Biochemist: What surface of the target does this antibody Fv cover?

Structural biologist: A polar patch of loops and stretches of helix, rich in charged residues and glutamines, on a vertebrate SHC-transforming protein 1-like sequence. The structures and binding effects, however plausible, are computed rather than measured.

Biochemist: The target reads: MRPFEDALKQQGVSPPLPDRGGGSPTPPGSSSPPPPPATASSSMEEALRRERWYHGKMSRHDAEQLLQEDGDFLVRESMTSRGQYVLTGLQQQHGKHLLLVDPHGVVRTKDRRFDSVSHLIGYHRDNQLPIISAGSELSLKQPVERQT

The starting design reads: VH: EVQLQESGPSLVKPSQTLSLTCSVTGDSVTSGPWSWIRKFPGNKLEYMGYIDKIGSTYYHPSLKSRISITRDTSKNQYYLQLNSVTTEDTATYYCASRKNSVWGAGTTVTVSS VL: DIVLTQSPATLSVTPGDSVSLSCRASQSVYYALHWYQQKSHESPRLLIKYANERASGIPSRFSGSGSGTDFTLSINSVETEDFGMYFCQQRETRNSTFGGGTKLEIK

The predicted pose of the binder on its target:
Amino acid sequence: MRPFEDALKQQGVSPPLPDRGGGSPTPPGSSSPPPPPATASSSMEEALRRERWYHGKMSRHDAEQLLQEDGDFLVRESMTSRGQYVLTGLQQQHGKHLLLVDPHGVVRTKDRRFDSVSHLIGYHRDNQLPIISAGSELSLKQPVERQT
Amino acid sequence: EVQLQESGPSLVKPSQTLSLTCSVTGDSVTSGPWSWIRKFPGNKLEYMGYIDKIGSTYYHPSLKSRISITRDTSKNQYYLQLNSVTTEDTATYYCASRKNSVWGAGTTVTVSS
Amino acid sequence: DIVLTQSPATLSVTPGDSVSLSCRASQSVYYALHWYQQKSHESPRLLIKYANERASGIPSRFSGSGSGTDFTLSINSVETEDFGMYFCQQRETRNSTFGGGTKLEIK
């Protein structure tokens, strides 16, 4: 399952990471189940906390309340799945939620892989590229900064 | 079509509180962020802050100790209160839709004894 | 604070000339850069949003370009109603900031 196609399935909460049998092999040395390896998640979390658009753990509902205009975006950690990072953005006044880490722990869009969530976000912002998933086309025009 | 109109005093004495009202028509004051911006003599613009659709506020750090932005949803208005003004607060004050980047006509406030 | 530096401060032109106005940011604002026109005794009018998107009702002689730290507003064939002040604004941070302005005046 690709992260961006999982648009949270419109279920009202962050869904659990689906079980995938058909992806790339999990790298050696990761934790046994395929959420991202605990070490990679901790390192990614530390890097993300330096980003002003990263809000940590946050519910879908709370994230949507922070979006004011089309092109607003933030990244949050799923309340129910550690190491699952969700891009929340506003498109045509609708909140959209895209998983950024696939079942094999790879940060990616449907079309390419990235070294980190920060890399993925920066790439799309630097190149003025929307992130496209089924039913979603999110422009990353304005970060929603976490409150300090 | 969104329209904004500022109202309030044109003259305020130093140490007093400046209070301004923005009346909004054509949109709800709860539909998005609403801003206060001021232009000093010499054409320097300063973004003072905003109130967002859920009532949360952001304030410019230099103003944080003395600024307040509030709203009244029943009147479709939002307000600026700036405490302890000095002559350096003399400016034209604008309300603006942050979402649509539409500005009111502005109201000039002079702070003078 | 992100400092926006506009140049030139004043641009004197004849109607029909084409001009470019510069706005430079002290750090990257990606595409979060807006352009406004303000004529005497009027409120600012949005011309360009997000570096290159023309606002509704703005004539096609206005265009914007740039990203990151360097931005340009171009006016092809300046008309007499175009004279006035032009400001850039960054919206990358909540502490939004404005440039010092460029005055476009008749030569």
């Amino acid at each position: 399952m690709r992260p961006f196609e999982d648009a949270l399935k419109q279920q009202g909460v962050s869904p659990p990471l689906p079980d995938r049998g058909g992806g790339s092999p999990t790298p050696p040395g990761s934790s046994s189940p395929p959420p991202p390896p605990a070490t990679a998640s901790s390192s990614m979390e530390e890097a993300l906390r330096r980003e002003r658009w990263y809000h940590g753990k946050m519910s879908r509902h709370d994230a949507e309340q922070l979006l004011q205009e089309d092109g607003d975006f933030l990244v949050r950690e799923s309340m129910t799945s550690r190491g699952q990072y969700v891009l929340t953005g506003l498109q045509q006044q609708h909140g959209k939620h895209l998983l950024l880490v696939d079942p094999h722990g790879v940060v990616r869009t449907k079309d390419r892989r990235f070294d980190s969530v920060s890399h993925l976000i920066g790439y799309h912002r630097d190149n003025q590229l929307p992130i496209i998933s089924a039913g979603s086309e999110l422009s990353l025009k304005q970060p929603v900064e976490r409150q300090t | 079509e969104v329209q904004l109109q500022e109202s309030g005093p044109s003259l305020v004495k130093p140490s007093q509180t400046l209070s301004l009202t923005c009346s909004v028509t054509g949109d709800s004051v709860t539909s998005g962020p609403w801003s206060w911006i001021r232009k000093f003599p010499g054409n320097k613009l300063e973004y003072m802050g905003y109130i967002d659709k859920i009532g949360s506020t952001y304030y410019h750090p230099s103003l944080k100790s003395r600024i307040s932005i509030t709203r009244d949803t029943s009147k479709n208005q939002y307000y600026l209160q700036l405490n302890s003004v000095t002559t350096e607060d003399t400016a034209t004050y604008y309300c603006a839709s942050r979402k649509n980047s539409v500005w009111g006509a502005g109201t000039t406030v002079t702070v003078s004894s | 604070d992100i400092v926006l530096t506009q140049s030139p401060a004043t641009l004197s032109v004849t109607p029909g000339d084409s001009v470019s106005l510069s706005c430079r940011a002290s750090q990257s604002v990606y595409y979060a850069l807006h352009w406004y026109q303000q004529k005497s005794h009027e409120s600012p009018r949005l011309l360009i949003k997000y570096a290159n998107e023309r606002a509704s009702g703005i004539p096609s002689r206005f265009s914007g370009s740039g990203s990151g730290t360097d931005f340009t507003l171009s006016i092809n064939s300046v008309e007499t109603e175009d004279f006035g002040m032009y400001f850039c604004q960054q919206r990358e941070t909540r502490n939004s900031t404005f440039g010092g302005g460029t005055k476009l005046e008749i030569k």

Numbering is sequential along each chain. H: and L: mark the binder's heavy and light chains, and target residues have no prefix.

Does changing H:proline 33 to alanine, in CDR-H1, make this a weaker binder?

Structural biologist: Yes, far weaker by prediction. H:Pro33 rests against Gln68, and with alanine no reliable binding arrangement emerges. Losing the ring may cost contact or loosen the loop in this design.

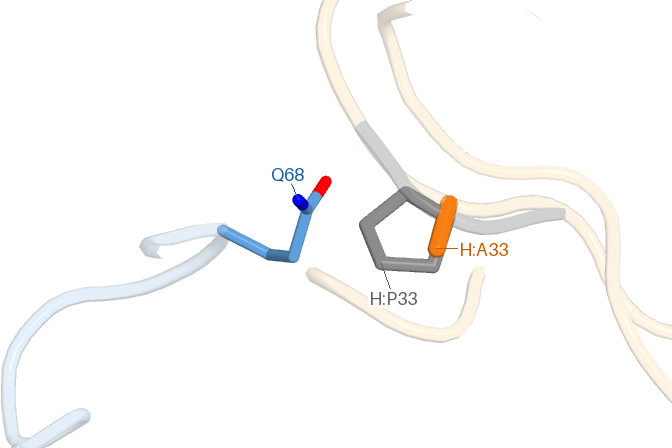
H:proline 33 to alanine near Gln68, overlaid on the earlier pose, with the old side chain gray, the new one orange and target residues blue. Throughout, dashed lines are the polar contacts of just the one model drawn; the description keeps to bonds found in a majority of the models.

Biochemist: How would binding shift with L:tyrosine 30 to alanine in CDR-L1, plus L:asparagine 52 to glutamine in CDR-L2?

Structural biologist: It would likely weaken sharply. L:Tyr30 lies against Arg125 and Asp126, while L:Asn52 only grazes Gln128. The variant has no dependable placement. I suspect the lost aromatic ring, but the changes come together.

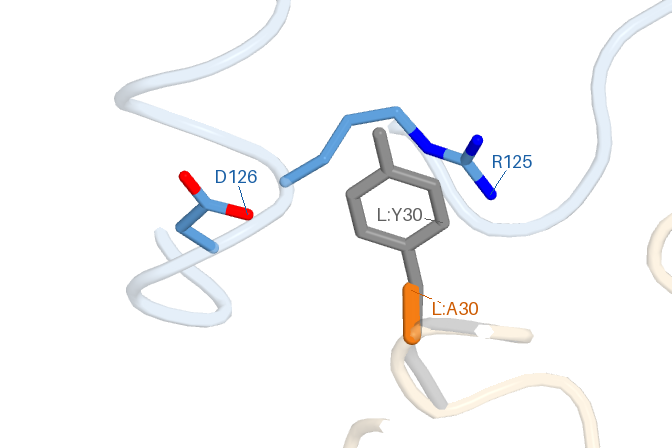
L:tyrosine 30 to alanine near Arg125 and Asp126, overlaid on the earlier pose.

Biochemist: Do H:isoleucine 54 to glycine in CDR-H2 and H:lysine 99 to arginine in CDR-H3 bring stronger binding than the running best?

Structural biologist: No, predicted binding weakens greatly. H:Ile54 brushes Gln65, H:Lys99 leans on Glu69, and the variant's position is uncertain. Glycine adds flexibility, and arginine keeps the charge in a bulkier group. Either could be responsible.

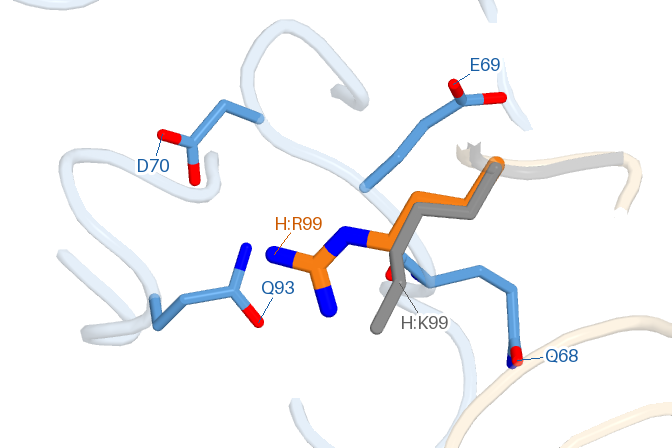
H:lysine 99 to arginine near Gln68, Glu69 and Asp70, overlaid on the earlier pose.

Biochemist: Which better describes H:proline 33 to threonine: a stronger binder than the running best, or a weaker one?

Structural biologist: A much weaker one, as modelled. Threonine could in principle hydrogen-bond to Gln68, but no convincing complex appears. A small polar group seems unable to replace the ring here.

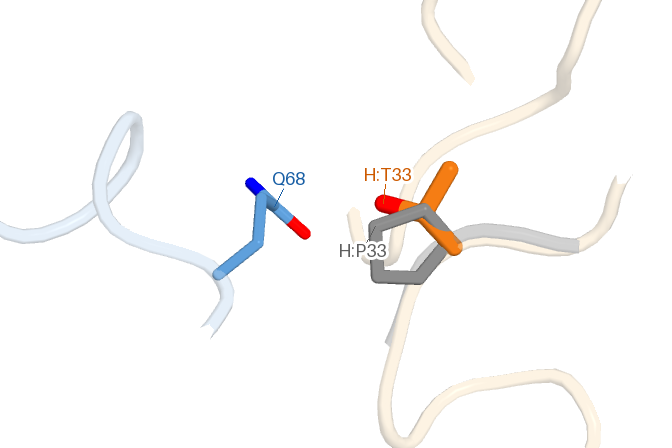
H:proline 33 to threonine near Gln68, overlaid on the earlier pose.

Biochemist: Does H:lysine 53 to proline, in CDR-H2, weaken the binder?

Structural biologist: Yes, the predicted loss is large. H:Lys53 hydrogen-bonds to the backbone of Leu67, lies against Gln68 and bonds to that glutamine through its own backbone. Proline lacks both the long side chain and the backbone NH, which may be why the variant finds no settled position.

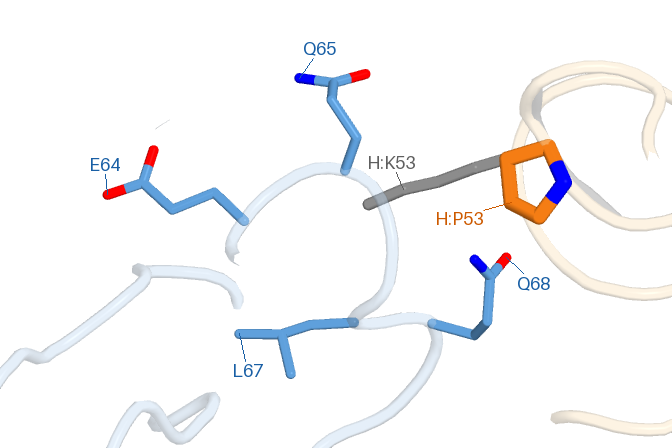
H:lysine 53 to proline near Gln65, Leu67 and Gln68, overlaid on the earlier pose.

Biochemist: How would binding respond to H:proline 33 to leucine?

Structural biologist: It would probably fall a long way. Leucine offers Gln68 more hydrocarbon, yet the docking becomes unreliable. Smaller, polar and larger replacements all fare badly in the starting design, so proline may help by shaping the loop there.

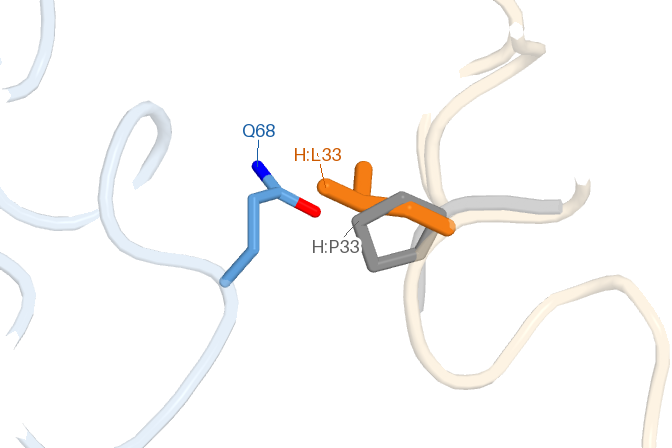
H:proline 33 to leucine near Gln68, overlaid on the earlier pose.

Biochemist: Does H:proline 33 to alanine, with L:arginine 94 to proline in CDR-L3, strengthen binding?

Structural biologist: No, computed binding is far weaker. L:Arg94 holds Glu145 through packing, a salt bridge and a backbone hydrogen bond. Proline removes the charge and the NH, and no clear complex results. But the alanine alone already does badly, so the cost at L:94 is unknown. The starting design remains the running best.

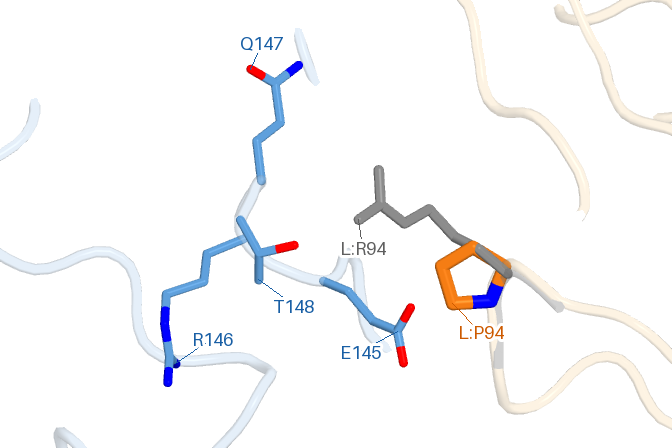
L:arginine 94 to proline near Glu145 and Arg146, overlaid on the earlier pose.

Biochemist: Is H:aspartate 52 to isoleucine, in CDR-H2, stronger or weaker than the running best?

Structural biologist: Stronger, by prediction, and it becomes the running best. Both side chains sit against Gln68. A charge is costly to shield from water without a good partner, so a nonpolar group may suit this contact better. The gain comes even though H:Lys53 loses its hydrogen bond to the Leu67 backbone.

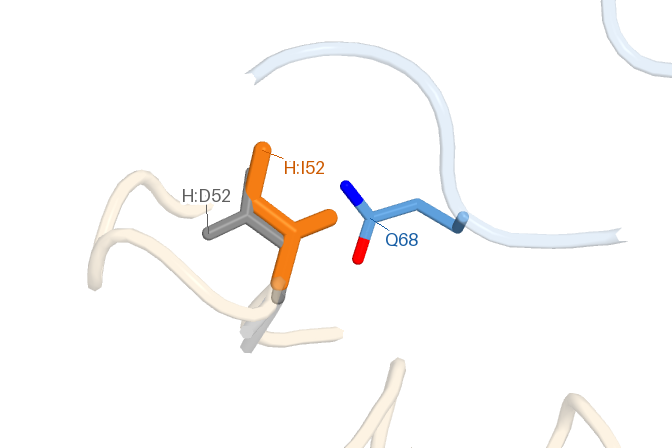
H:aspartate 52 to isoleucine near Gln68.

Biochemist: Does H:isoleucine 54 to tyrosine make that design a weaker binder?

Structural biologist: Yes, it is expected to be much weaker. H:Ile54 now nestles against Gln65, whereas the tyrosine variant cannot be placed with any assurance. The longer, rigid ring may not fit there.

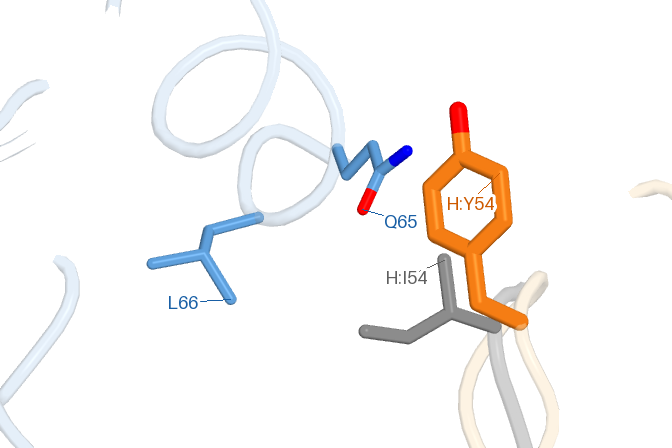
H:isoleucine 54 to tyrosine near Gln65 and Leu66, overlaid on the earlier pose.

Biochemist: How would binding shift with L:threonine 93 to phenylalanine, in CDR-L3?

Structural biologist: It would probably strengthen. Threonine only skims the target's Arg52 and Glu145, while phenylalanine settles against Arg52. Aromatic faces pair well with arginine's flat, charged end, a plausible source of the gain. L:Phe93 joins H:Ile52 in the running best.

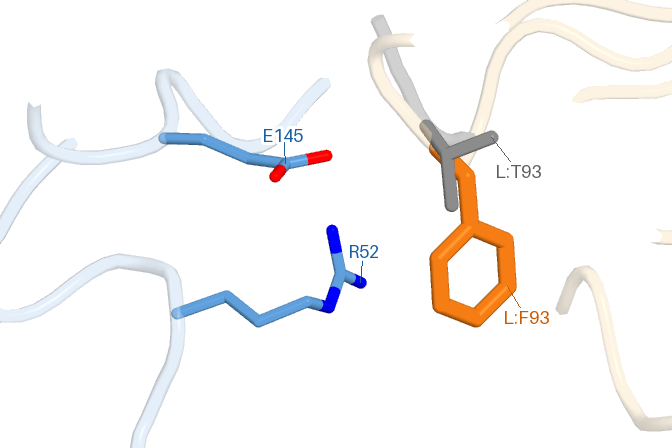
L:threonine 93 to phenylalanine near the target's Arg52 and Glu145.

Biochemist: Does L:tyrosine 50 to serine, in CDR-L2, improve on the running best?

Structural biologist: No, modelled binding drops steeply. L:Tyr50 lies against Lys141, and the serine variant has no trustworthy pose. Serine keeps a hydroxyl but lacks the reach and the broad ring that probably support the lysine.

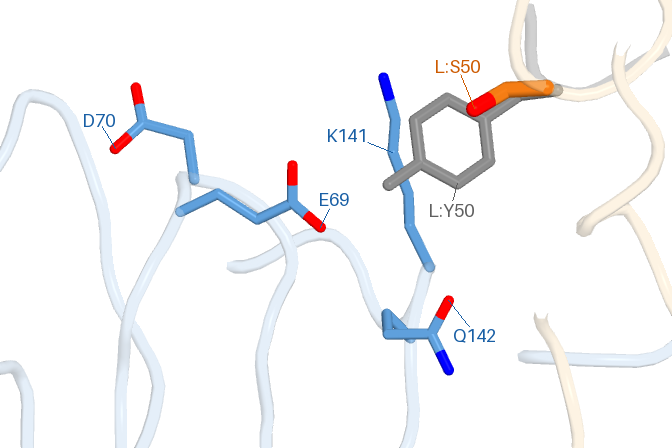
L:tyrosine 50 to serine near Lys141 and Gln142, overlaid on the earlier pose.

Biochemist: Which describes L:tyrosine 30 to glycine, a stronger binder or a weaker one?

Structural biologist: A far weaker one, in the prediction. The ring covers Arg125 in the running best, and without it the complex is poorly defined. This step isolates the position and suggests the ring matters, though glycine may also slacken the loop.

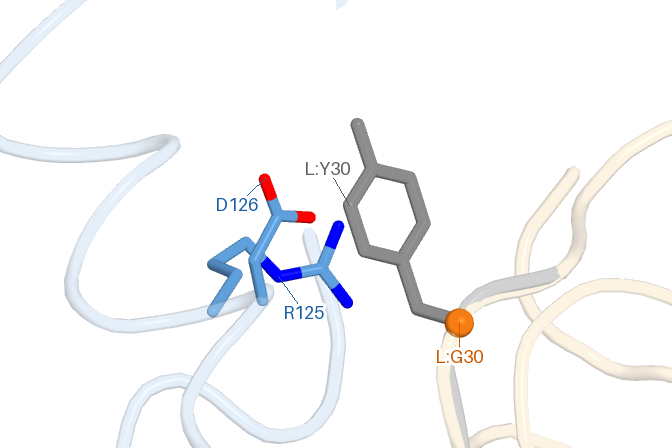
L:tyrosine 30 to glycine near Arg125 and Asp126, overlaid on the earlier pose.

Biochemist: Does H:lysine 53 to proline weaken the present running best?

Structural biologist: Yes, severely, as computed, again leaving no credible arrangement. The Leu67 bond is already absent here, so its loss cannot be the explanation. The packing and backbone bond with Gln68, or the loop's shape, are likelier reasons.

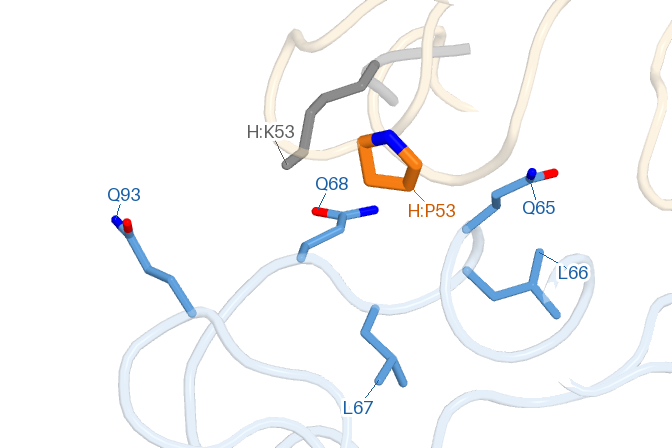
H:lysine 53 to proline near Gln65, Leu67 and Gln68.

Biochemist: How would binding move with H:lysine 53 to threonine, plus L:glutamate 92 to tyrosine in CDR-L3?

Structural biologist: It would likely weaken a great deal. L:Glu92 forms salt bridges with the target's Arg52 and Arg125, bonds to Arg52 through its backbone and touches Pro143. Tyrosine cannot supply that charge, and threonine shortens the side chain against Gln68. The placement becomes doubtful, and the blame cannot be divided.

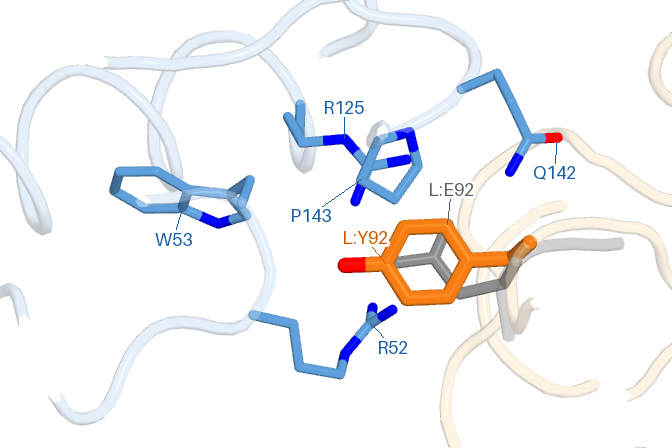
L:glutamate 92 to tyrosine near the target's Arg52, Arg125 and Pro143, overlaid on the earlier pose.

Biochemist: Does H:proline 33 to alanine, with H:serine 56 to histidine in CDR-H2, bring stronger binding than the running best?

Structural biologist: Yes, far stronger binding is predicted, and both changes are kept. H:Ala33 meets Gln68 as proline does, and H:Lys53 regains its bond to the Leu67 backbone. H:Ser56 just brushes Gln147, and the histidine makes no lasting target contact.

These contacts do not readily explain so large a gain. The same alanine does badly in the starting design, so its effect seems to depend on context, whether H:His56, H:Ile52 or L:Phe93. Neither new change can take the credit alone.

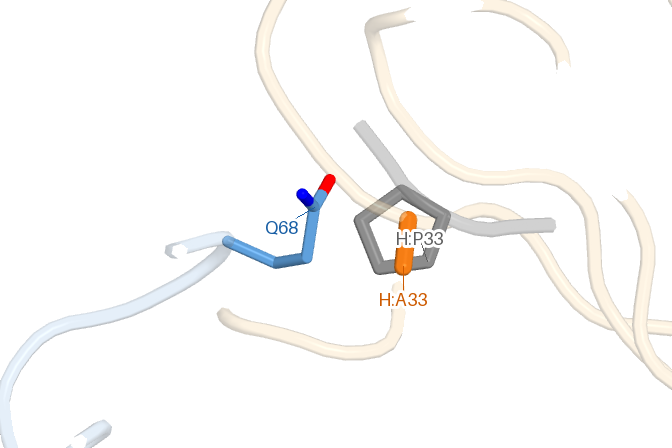
H:proline 33 to alanine near Gln68.

Biochemist: Which design is best overall?

Structural biologist: That one, carrying H:Ala33, H:Ile52, H:His56 and L:Phe93. It is predicted to bind far better than the start, with a well-defined interface.

Its sequence is: VH: EVQLQESGPSLVKPSQTLSLTCSVTGDSVTSGAWSWIRKFPGNKLEYMGYIIKIGHTYYHPSLKSRISITRDTSKNQYYLQLNSVTTEDTATYYCASRKNSVWGAGTTVTVSS VL: DIVLTQSPATLSVTPGDSVSLSCRASQSVYYALHWYQQKSHESPRLLIKYANERASGIPSRFSGSGSGTDFTLSINSVETEDFGMYFCQQREFRNSTFGGGTKLEIK

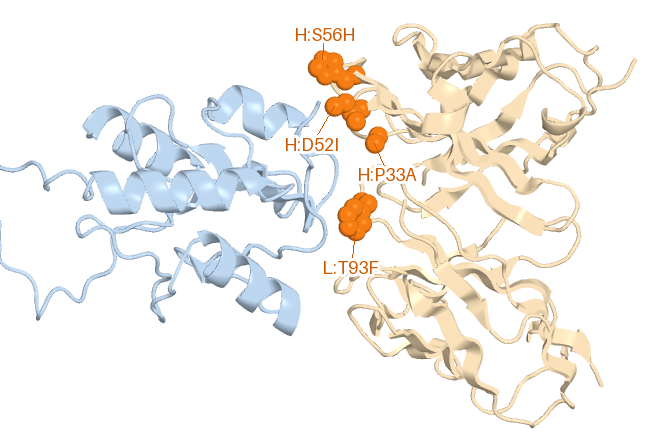
The whole final complex, with the target pale blue, the binder pale orange and side chains that differ from the start as orange spheres.

Biochemist: So what does this target want from a binder?

Structural biologist: The predictions favor a close fit around Gln68, with nonpolar H:Ile52, H:Lys53 supplying packing and hydrogen bonds, and H:Ile54 against neighboring Gln65. At H:33, proline suits the starting design, while alanine is favored only alongside the other retained changes.

They also favor aromatic rings against the target's positive side chains: L:Tyr30 on Arg125, L:Tyr50 on Lys141 and L:Phe93 on Arg52.

Opposite charges complete the modelled interface. L:Glu92 pairs with Arg52 and Arg125, L:Glu53 with Lys141 and L:Arg91 with Glu69, while H:Lys99 lies against Glu69 and L:Arg94 against Glu145. None of these is changed alone, so their individual worth is less certain.

The predictions argue against shrinking L:Tyr30 or L:Tyr50, and against proline at H:53 or tyrosine at H:54. Threonine and leucine at H:33 are disfavored too, at least in the starting design.